Researcher: The target is the ubiquinol-cytochrome c reductase iron-sulfur subunit from Gammaproteobacteria.

Target sequence: MTADITGLAEGQRLILEWRGQPIWIVKRSKAILDALPTLDGHLRDPKSENKDQQPEYVFKASPELRSLKPDISVLVGLCTHLGCSPEMKAEIRPEPFDPEWKGGYFCPCHKSRFDMAGRVFQGVPAPINLLVPPHHYENDNTIVIGVDPAKGA

Starting binder: QRERVYDMTFQDGKDPSRRMPQTYRYRDGQLWSDDPEPVFRASEAELRALFRLHLSALRSLAEDGDDDTRIIVENGDGSRYATSRIRRRRQ

The predicted pose of the binder on its target:
């Protein structure tokens, strides 16, 4: 599945359905990117050591940002607890569940929380980070979902 | 040489009355529109870009042979900004 992200603004989430699965594409602001490293001590797996939750080439690019480009996050939008759909709360501001919220996702089913890289917080029911699907860029504004990058040339 | 017909209803999330139903035909790797291209004001460059994003998704759906999809673009507070419902006509 191919997605053209030219119209996607910072802080927006594009939600696509691909083979029955919700795919999220989010353009992250500089403020969000700067805040992510401050969260590591509050996360279950801040360096993405669970290799099942992202492709190897995403892990090699950034275990912390979990993205091929820093500003574009691609996730499967299913909570890793029981598969509910987390709500995006991308603004850095106090929330009822976290007075020091620095952007991320809040699952309404059992209150699991994830940051803007899909990294799961400590103390919530969800056990692992949100899934990063196989994907690659065809060009700067075009993402192919469900297909690994080509090898060789 | 078989043709597939898709209905796409693009809707601005900021103005529910700005709803643009379009019919597209896919045949031999090409997508044709039955309708004139929607007209966007100069101040609507973001909305035009979103429409092209939604049309690109329709092209991908047609290439894959899928029947239906829904496209949603949300703001950081979770509000919707533009949506499309895409449906293949039954033949």
């Amino acid at each position: 599945m191919t997605a053209d992200i030219t119209g996607l603004a910072e802080g927006q989430r594009l939600i696509l359905e691909w083979r029955g699965q919700p795919i999220w594409i989010v353009k992250r602001s500089k403020a969000i990117l700067d805040a992510l490293p401050t969260l590591d001590g509050h996360l279950r797996d801040p360096k993405s050591e669970n290799k099942d939750q992202q492709p190897e080439y995403v892990f090699k690019a950034s275990p912390e940002l979990r993205s091929l480009k820093p500003d574009i996050s691609v996730l499967v939008g299913l909570c890793t607890h029981l598969g509910c759909s987390p709500e995006m709360k991308a603004e850095i501001r106090p929330e009822p569940f976290d007075p020091e919220w620095k952007g991320g996702y809040f699952c309404p089913c059992h209150k699991s929380r994830f940051d803007m890289a899909g990294r799961v917080f400590q103390g919530v029911p969800a056990p692992i980070n949100l899934l990063v699907p196989p994907h690659h860029y065809e060009n700067d504004n075009t993402i192919v979902i469900g297909v690994d990058p080509a090898k060789g040339a | 040489q078989r043709e597939r017909v898709y209905d796409m209803t693009f809707q601005d999330g900021k103005d529910p009355s700005r709803r643009m139903p379009q019919t597209y035909r896919y045949r031999d790797g090409q997508l044709w529109s039955d309708d004139p291209e929607p007209v966007f004001r100069a101040s609507e460059a973001e909305l035009r870009a979103l429409f092209r994003l939604h049309l690109s998704a329709l092209r991908s759906l047609a290439e894959d042979g899928d029947d239906d999809t829904r496209i949603i673009v949300e703001n950081g507070d979770g509000s919707r900004y533009a949506t499309s419902r895409i449906r293949r006509r039954r033949q």

Modeller: Every structure and outcome here is a computational prediction, assessed at the interface, rather than a measurement.

Researcher: Binder E74 pairs backbones and forms a salt bridge with target R13, and rests against I15. Binder D64, T69 and R70 only graze the target. What happens with D64S+T69Y+R70L+E74I?

Modeller: Predicted binding decreases, so the starting binder remains the current lead. The mutant has no reliable placement. Isoleucine cannot make the salt bridge, which may contribute, but no mutation is isolated.

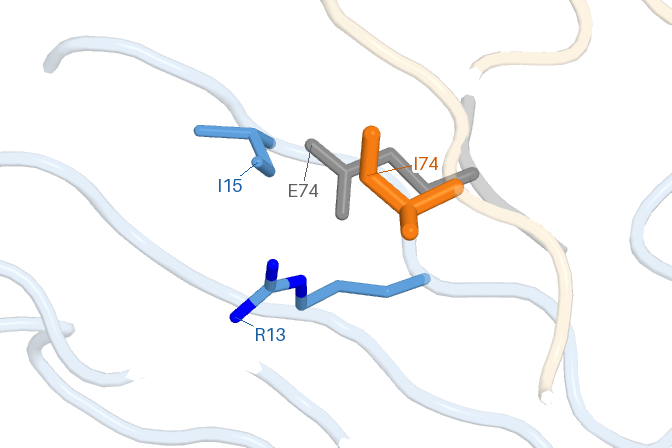
Binder E74I beside target R13 and I15, with the old side chain gray, the new one orange and target residues blue. These views use one predicted model apiece and draw its polar contacts as dashes; the text counts only contacts that most of the models share.

Researcher: Is S56R+D66E+I72G+G76P a help, a hindrance or neither? Binder S56 brushes target T2 and D4, and D66 has no steady partner. I72 pairs with and lies against target I15, while G76 bonds to the backbones of target G11 and A90.

Modeller: A predicted help, and it becomes the current lead. R56 forms a salt bridge with target D4 and a hydrogen bond to the T6 backbone, plausibly outweighing the packing lost at G72. P76 keeps the bond to target A90 and leans on G11. Binder E66 finds no partner, but T69 and R70 gain bonds to the target E17 backbone.

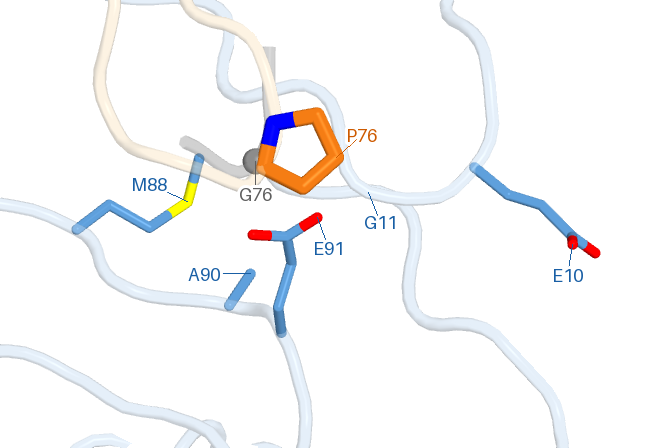
Binder G76P near target G11, A90 and E91.

Researcher: Binder E46 has no firm contact, and N75 skims target G11, Q12 and M88. Is the binder improved by E46Q+N75M?

Modeller: It appears not; modelled binding worsens greatly. The pose is uncertain, and those sparse contacts don't explain the drop.

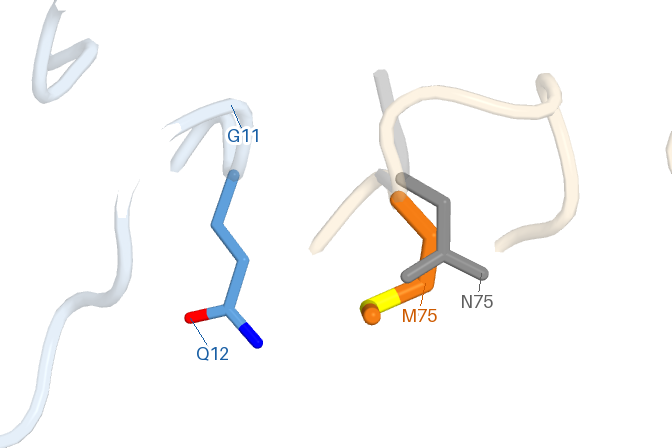
Binder N75M near target G11 and Q12.

Researcher: Does L50I+Y81L tend to improve or spoil binding? L50, in the binder's helix, grazes target Q12, while Y81 makes no lasting contact.

Modeller: It is predicted to improve it greatly, and both mutations join the current lead. I50 brushes target G7 and Q12, and L81 just reaches Q12. Binder D77 also approaches the like-charged target E91. These contacts leave so large a gain unexplained.

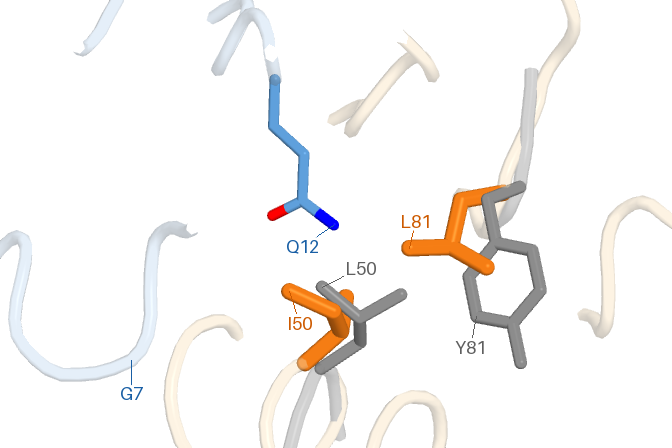
Binder L50I+Y81L near target G7 and Q12.

Researcher: Is binding gained or reduced with S60T+E74M+P76H+L81H? Binder S60 bonds to the target T2 backbone, E74 bridges to target R13, P76 meets target G11 and A90, and L81 skims target Q12.

Modeller: Sharply reduced in the prediction, with no dependable pose. Losing the charge opposite target R13 is again a possible cause, though any of the mutations could matter.

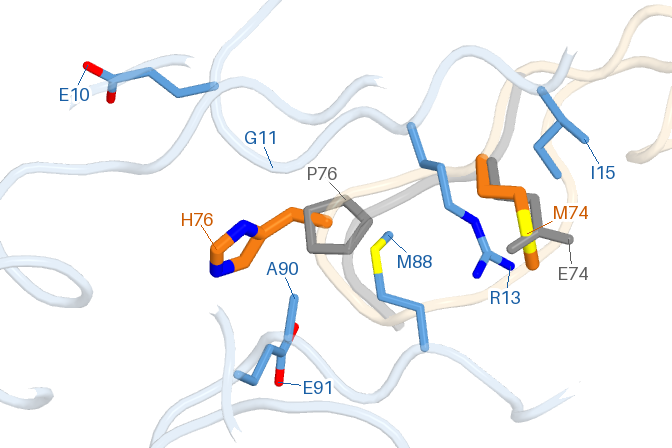
Binder E74M+P76H near target G11, R13, I15 and A90.

Researcher: Binder V73 nestles against target Q12 and L14, while I86 has no steady contact. What happens with V73L+I86P?

Modeller: Computed binding falls steeply, and the binder's placement is unclear. Proline removes a backbone hydrogen-bond donor and may disrupt its strand; the longer leucine may also fit poorly.

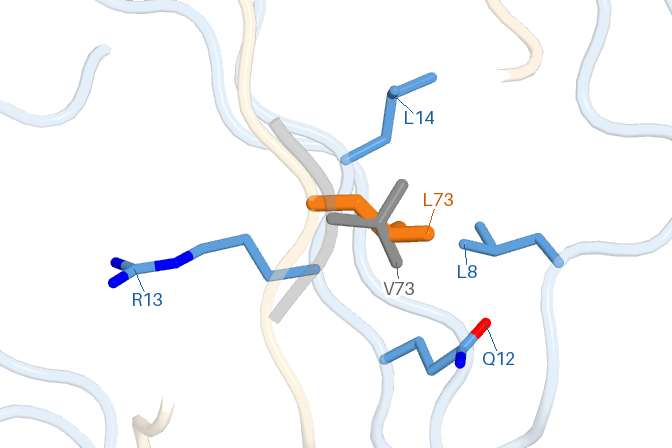
Binder V73L among target L8, Q12, R13 and L14.

Researcher: What is your verdict on V73D+E74T? These binder strand residues together cover target Q12 through I15.

Modeller: A major predicted hindrance, without a trustworthy pose. Aspartate would put a charge beside nonpolar target L14, and threonine cannot balance the charge of target R13. Both are plausible costs.

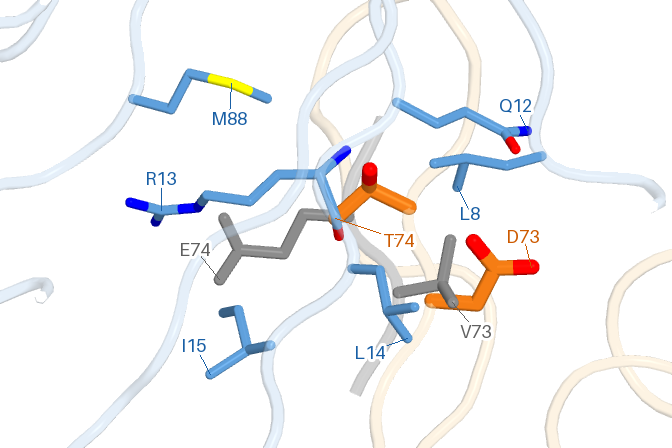
Binder V73D+E74T, laid onto the current lead's pose, near target Q12, R13, L14 and I15.

Researcher: Binder T69 hydrogen-bonds to the target E17 backbone, and V73 rests on target Q12 and L14. Is T69A+V73L an improvement?

Modeller: It appears not; predicted binding worsens. A69 loses the hydrogen bond. L73 keeps its partners, but binder L53 leaves target L8 and L14, suggesting that leucine crowds the helix. A new salt bridge from binder R70 to target E17 apparently doesn't compensate.

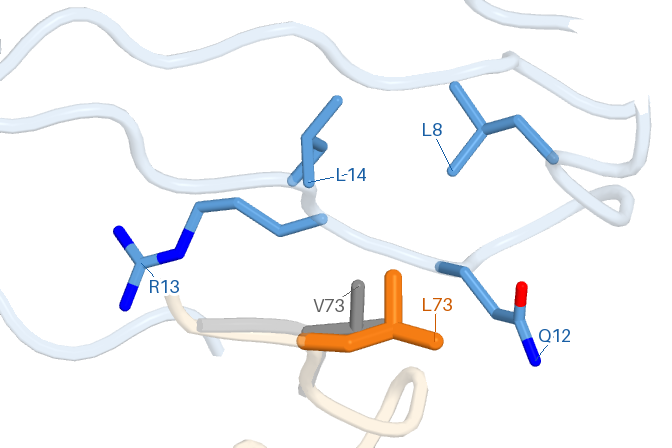
Binder V73L beside target L8, Q12 and L14.

Researcher: Does I50W+R56Q improve or spoil things? Binder I50 brushes target G7 and Q12, while R56 holds target D4 and T6.

Modeller: It is expected to spoil binding badly. Q56 still touches target D4 but lacks the salt bridge and the bond to T6. W50 hardly meets target Q12, and binder V73 loses its packing. Lost charge pairing and added bulk could both be responsible.

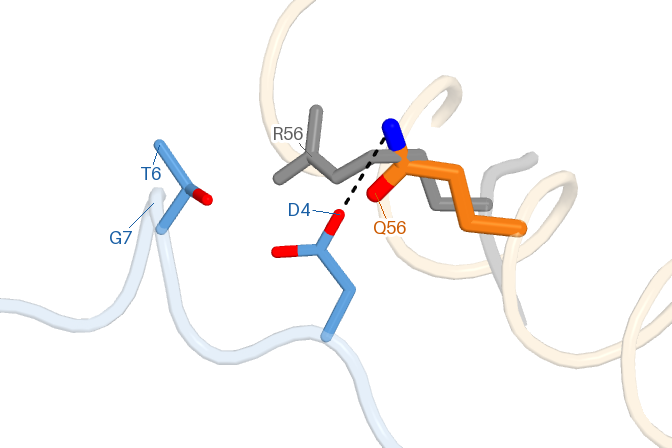
Binder R56Q near target D4, T6 and G7.

Researcher: Is binding gained or reduced with I50Q+R56T+V73D+E74I? Binder I50 and V73 lie by target Q12, V73 also meets target L14, and R56 and E74 bridge to target D4 and R13 respectively.

Modeller: Greatly reduced, by prediction, and no convincing pose emerges. Removing both salt bridges while charging a nonpolar contact probably costs too much.

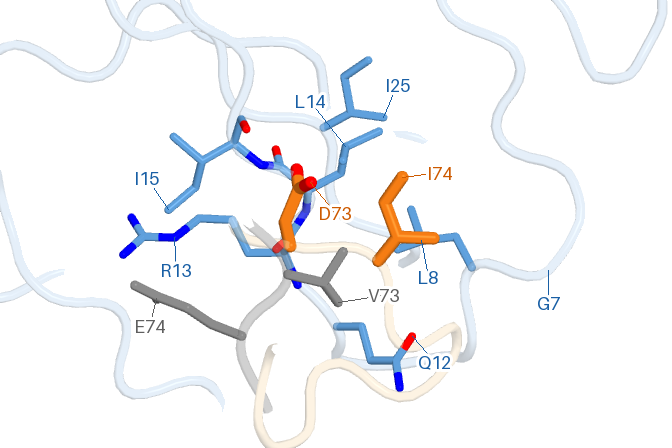
Binder V73D+E74I, overlaid on the current lead's pose, near target Q12, R13, L14 and I15.

Researcher: Binder R52 has no lasting target contact, and G72 only pairs backbones with target I15. What happens with R52E+G72I?

Modeller: Predicted binding increases greatly, making this mutant the current lead. The restored I72 keeps the backbone bond and covers target I15 again. Binder L61 also gains packing against target M1 and W18, and D64 bonds to that tryptophan. Nonpolar burial is a likely reason, though E52, still without a partner, could help indirectly.

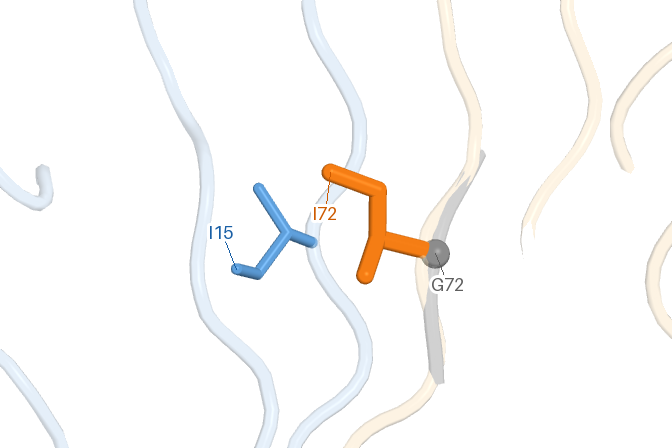
Binder G72I beside target I15.

Researcher: Is L53E+D64L+R70N+P76I a help or a hindrance? Binder L53 sits against target I5, L8 and L14, and D64 bonds to target W18. R70 bridges to target E17, and P76 meets target G11 and A90.

Modeller: A large hindrance in the model. E53 lies near the like-charged target D4, L64 trades its hydrogen bond for contact with target M1, and N70 loses the salt bridge. I76 touches target G11, A90 and E91 without the backbone bond. Repulsion and lost nonpolar packing probably contribute.

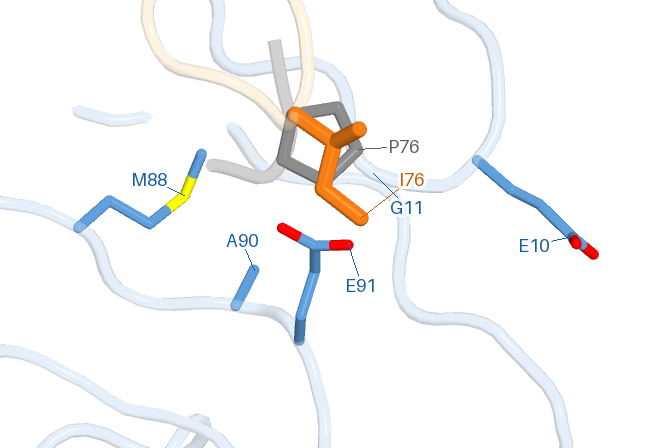
Binder P76I near target G11, A90 and E91.

Researcher: Is the binder improved by L53E+N75D? L53 covers that nonpolar target patch, while N75 skims target G11, Q12 and M88.

Modeller: Apparently not; computed binding is far worse. D75 keeps the same faint contacts, but E53 scarcely reaches the patch, and binder V73 leaves target L14. This suggests that a carboxylate suits position 53 poorly, though D75 may share the blame.

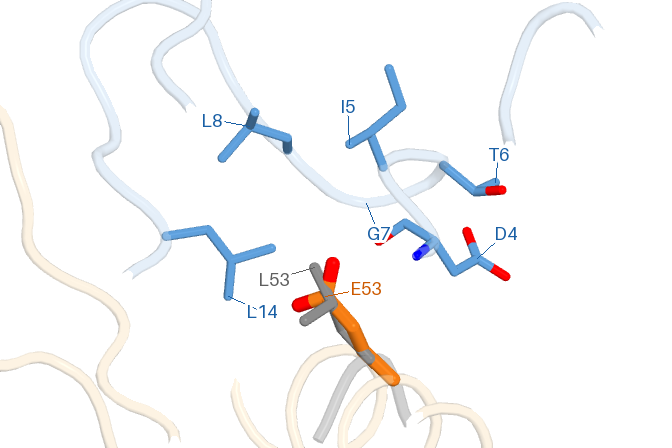
Binder L53E near target D4, I5, L8 and L14.

Researcher: Binder D64 bonds to target W18, and V73 lies against target Q12 and L14. Does D64W+V73Q tend to improve or spoil binding?

Modeller: It is predicted to spoil it severely. W64 rests on target M1 without the W18 bond. Q73 bonds to target Q12 and still touches L14, but binder E46 loses its own bond to Q12, and R70 unpairs from the target E17 backbone. The mutations may unsettle the strand pairing.

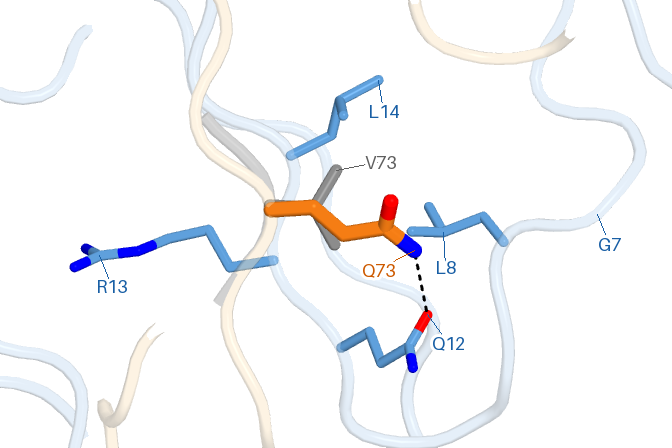
Binder V73Q near target L8, Q12 and L14.

Researcher: Is binding gained or reduced with L53W+R70H? Binder L53 covers target I5, L8 and L14, and R70 holds target E17 through both backbone and side chain.

Modeller: Much reduced, according to the prediction. W53 spreads over more of the target, but binder R56 and S60 lose their bonds to the target T6 and T2 backbones, perhaps because the large ring displaces the helix. H70 keeps only the backbone pairing.

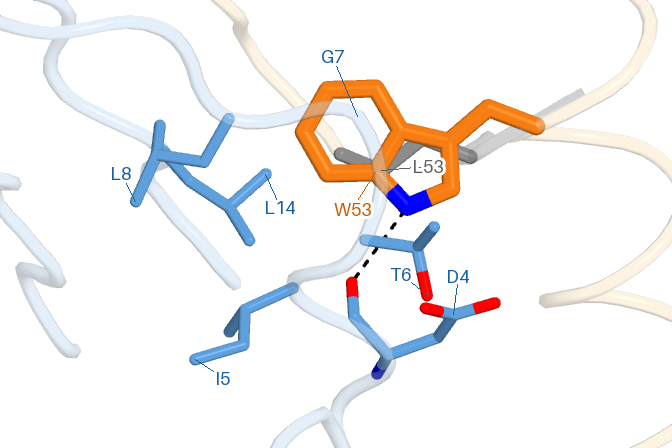
Binder L53W among target D4, I5, G7, L8 and L14.

Researcher: Which design comes out best overall?

Modeller: The one carrying L50I+R52E+S56R+D66E+G76P+Y81L, with position 72 back at isoleucine. It is predicted to bind far better than the start, with a confidently modelled interface.

Final binder: QRERVYDMTFQDGKDPSRRMPQTYRYRDGQLWSDDPEPVFRASEAELRAIFELHLRALRSLAEDGEDDTRIIVENPDGSRLATSRIRRRRQ

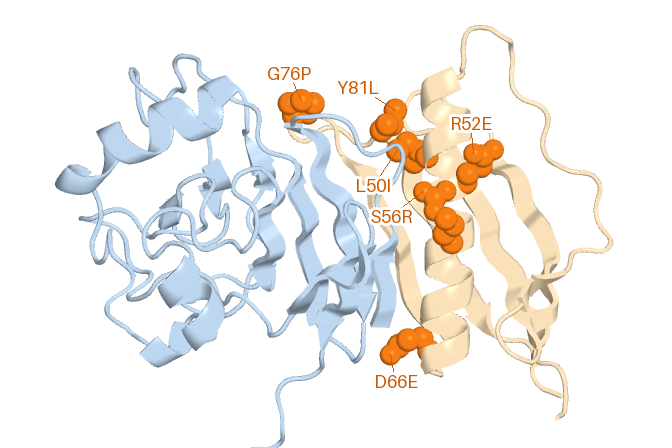
The final complex, with the target pale blue, the binder pale orange and side chains that differ from the start as orange spheres.

Researcher: What does this target want from a binder?

Modeller: The predictions favor a strand that pairs with the target backbone at R13, I15 and E17. Along it, they favor opposite charges, binder R70 facing target E17 and E74 facing target R13. Between those sit branched nonpolar residues: binder I71, I72 and V73 against target L16, I15 and L14 respectively. Just beyond, P76 bonds to the target A90 backbone.

On the binder's helix, they favor a medium nonpolar residue at 53 for target I5, L8 and L14, and arginine at 56 for target D4. Small, polar S60 bonds to the target T2 backbone, while L61 and D64 engage target W18.

The mutations come in groups, so individual roles remain inferences. Still, the predictions argue against charge or extra bulk at binder positions 53 and 73, proline within a strand, and giving up the salt bridges at 56, 70 and 74.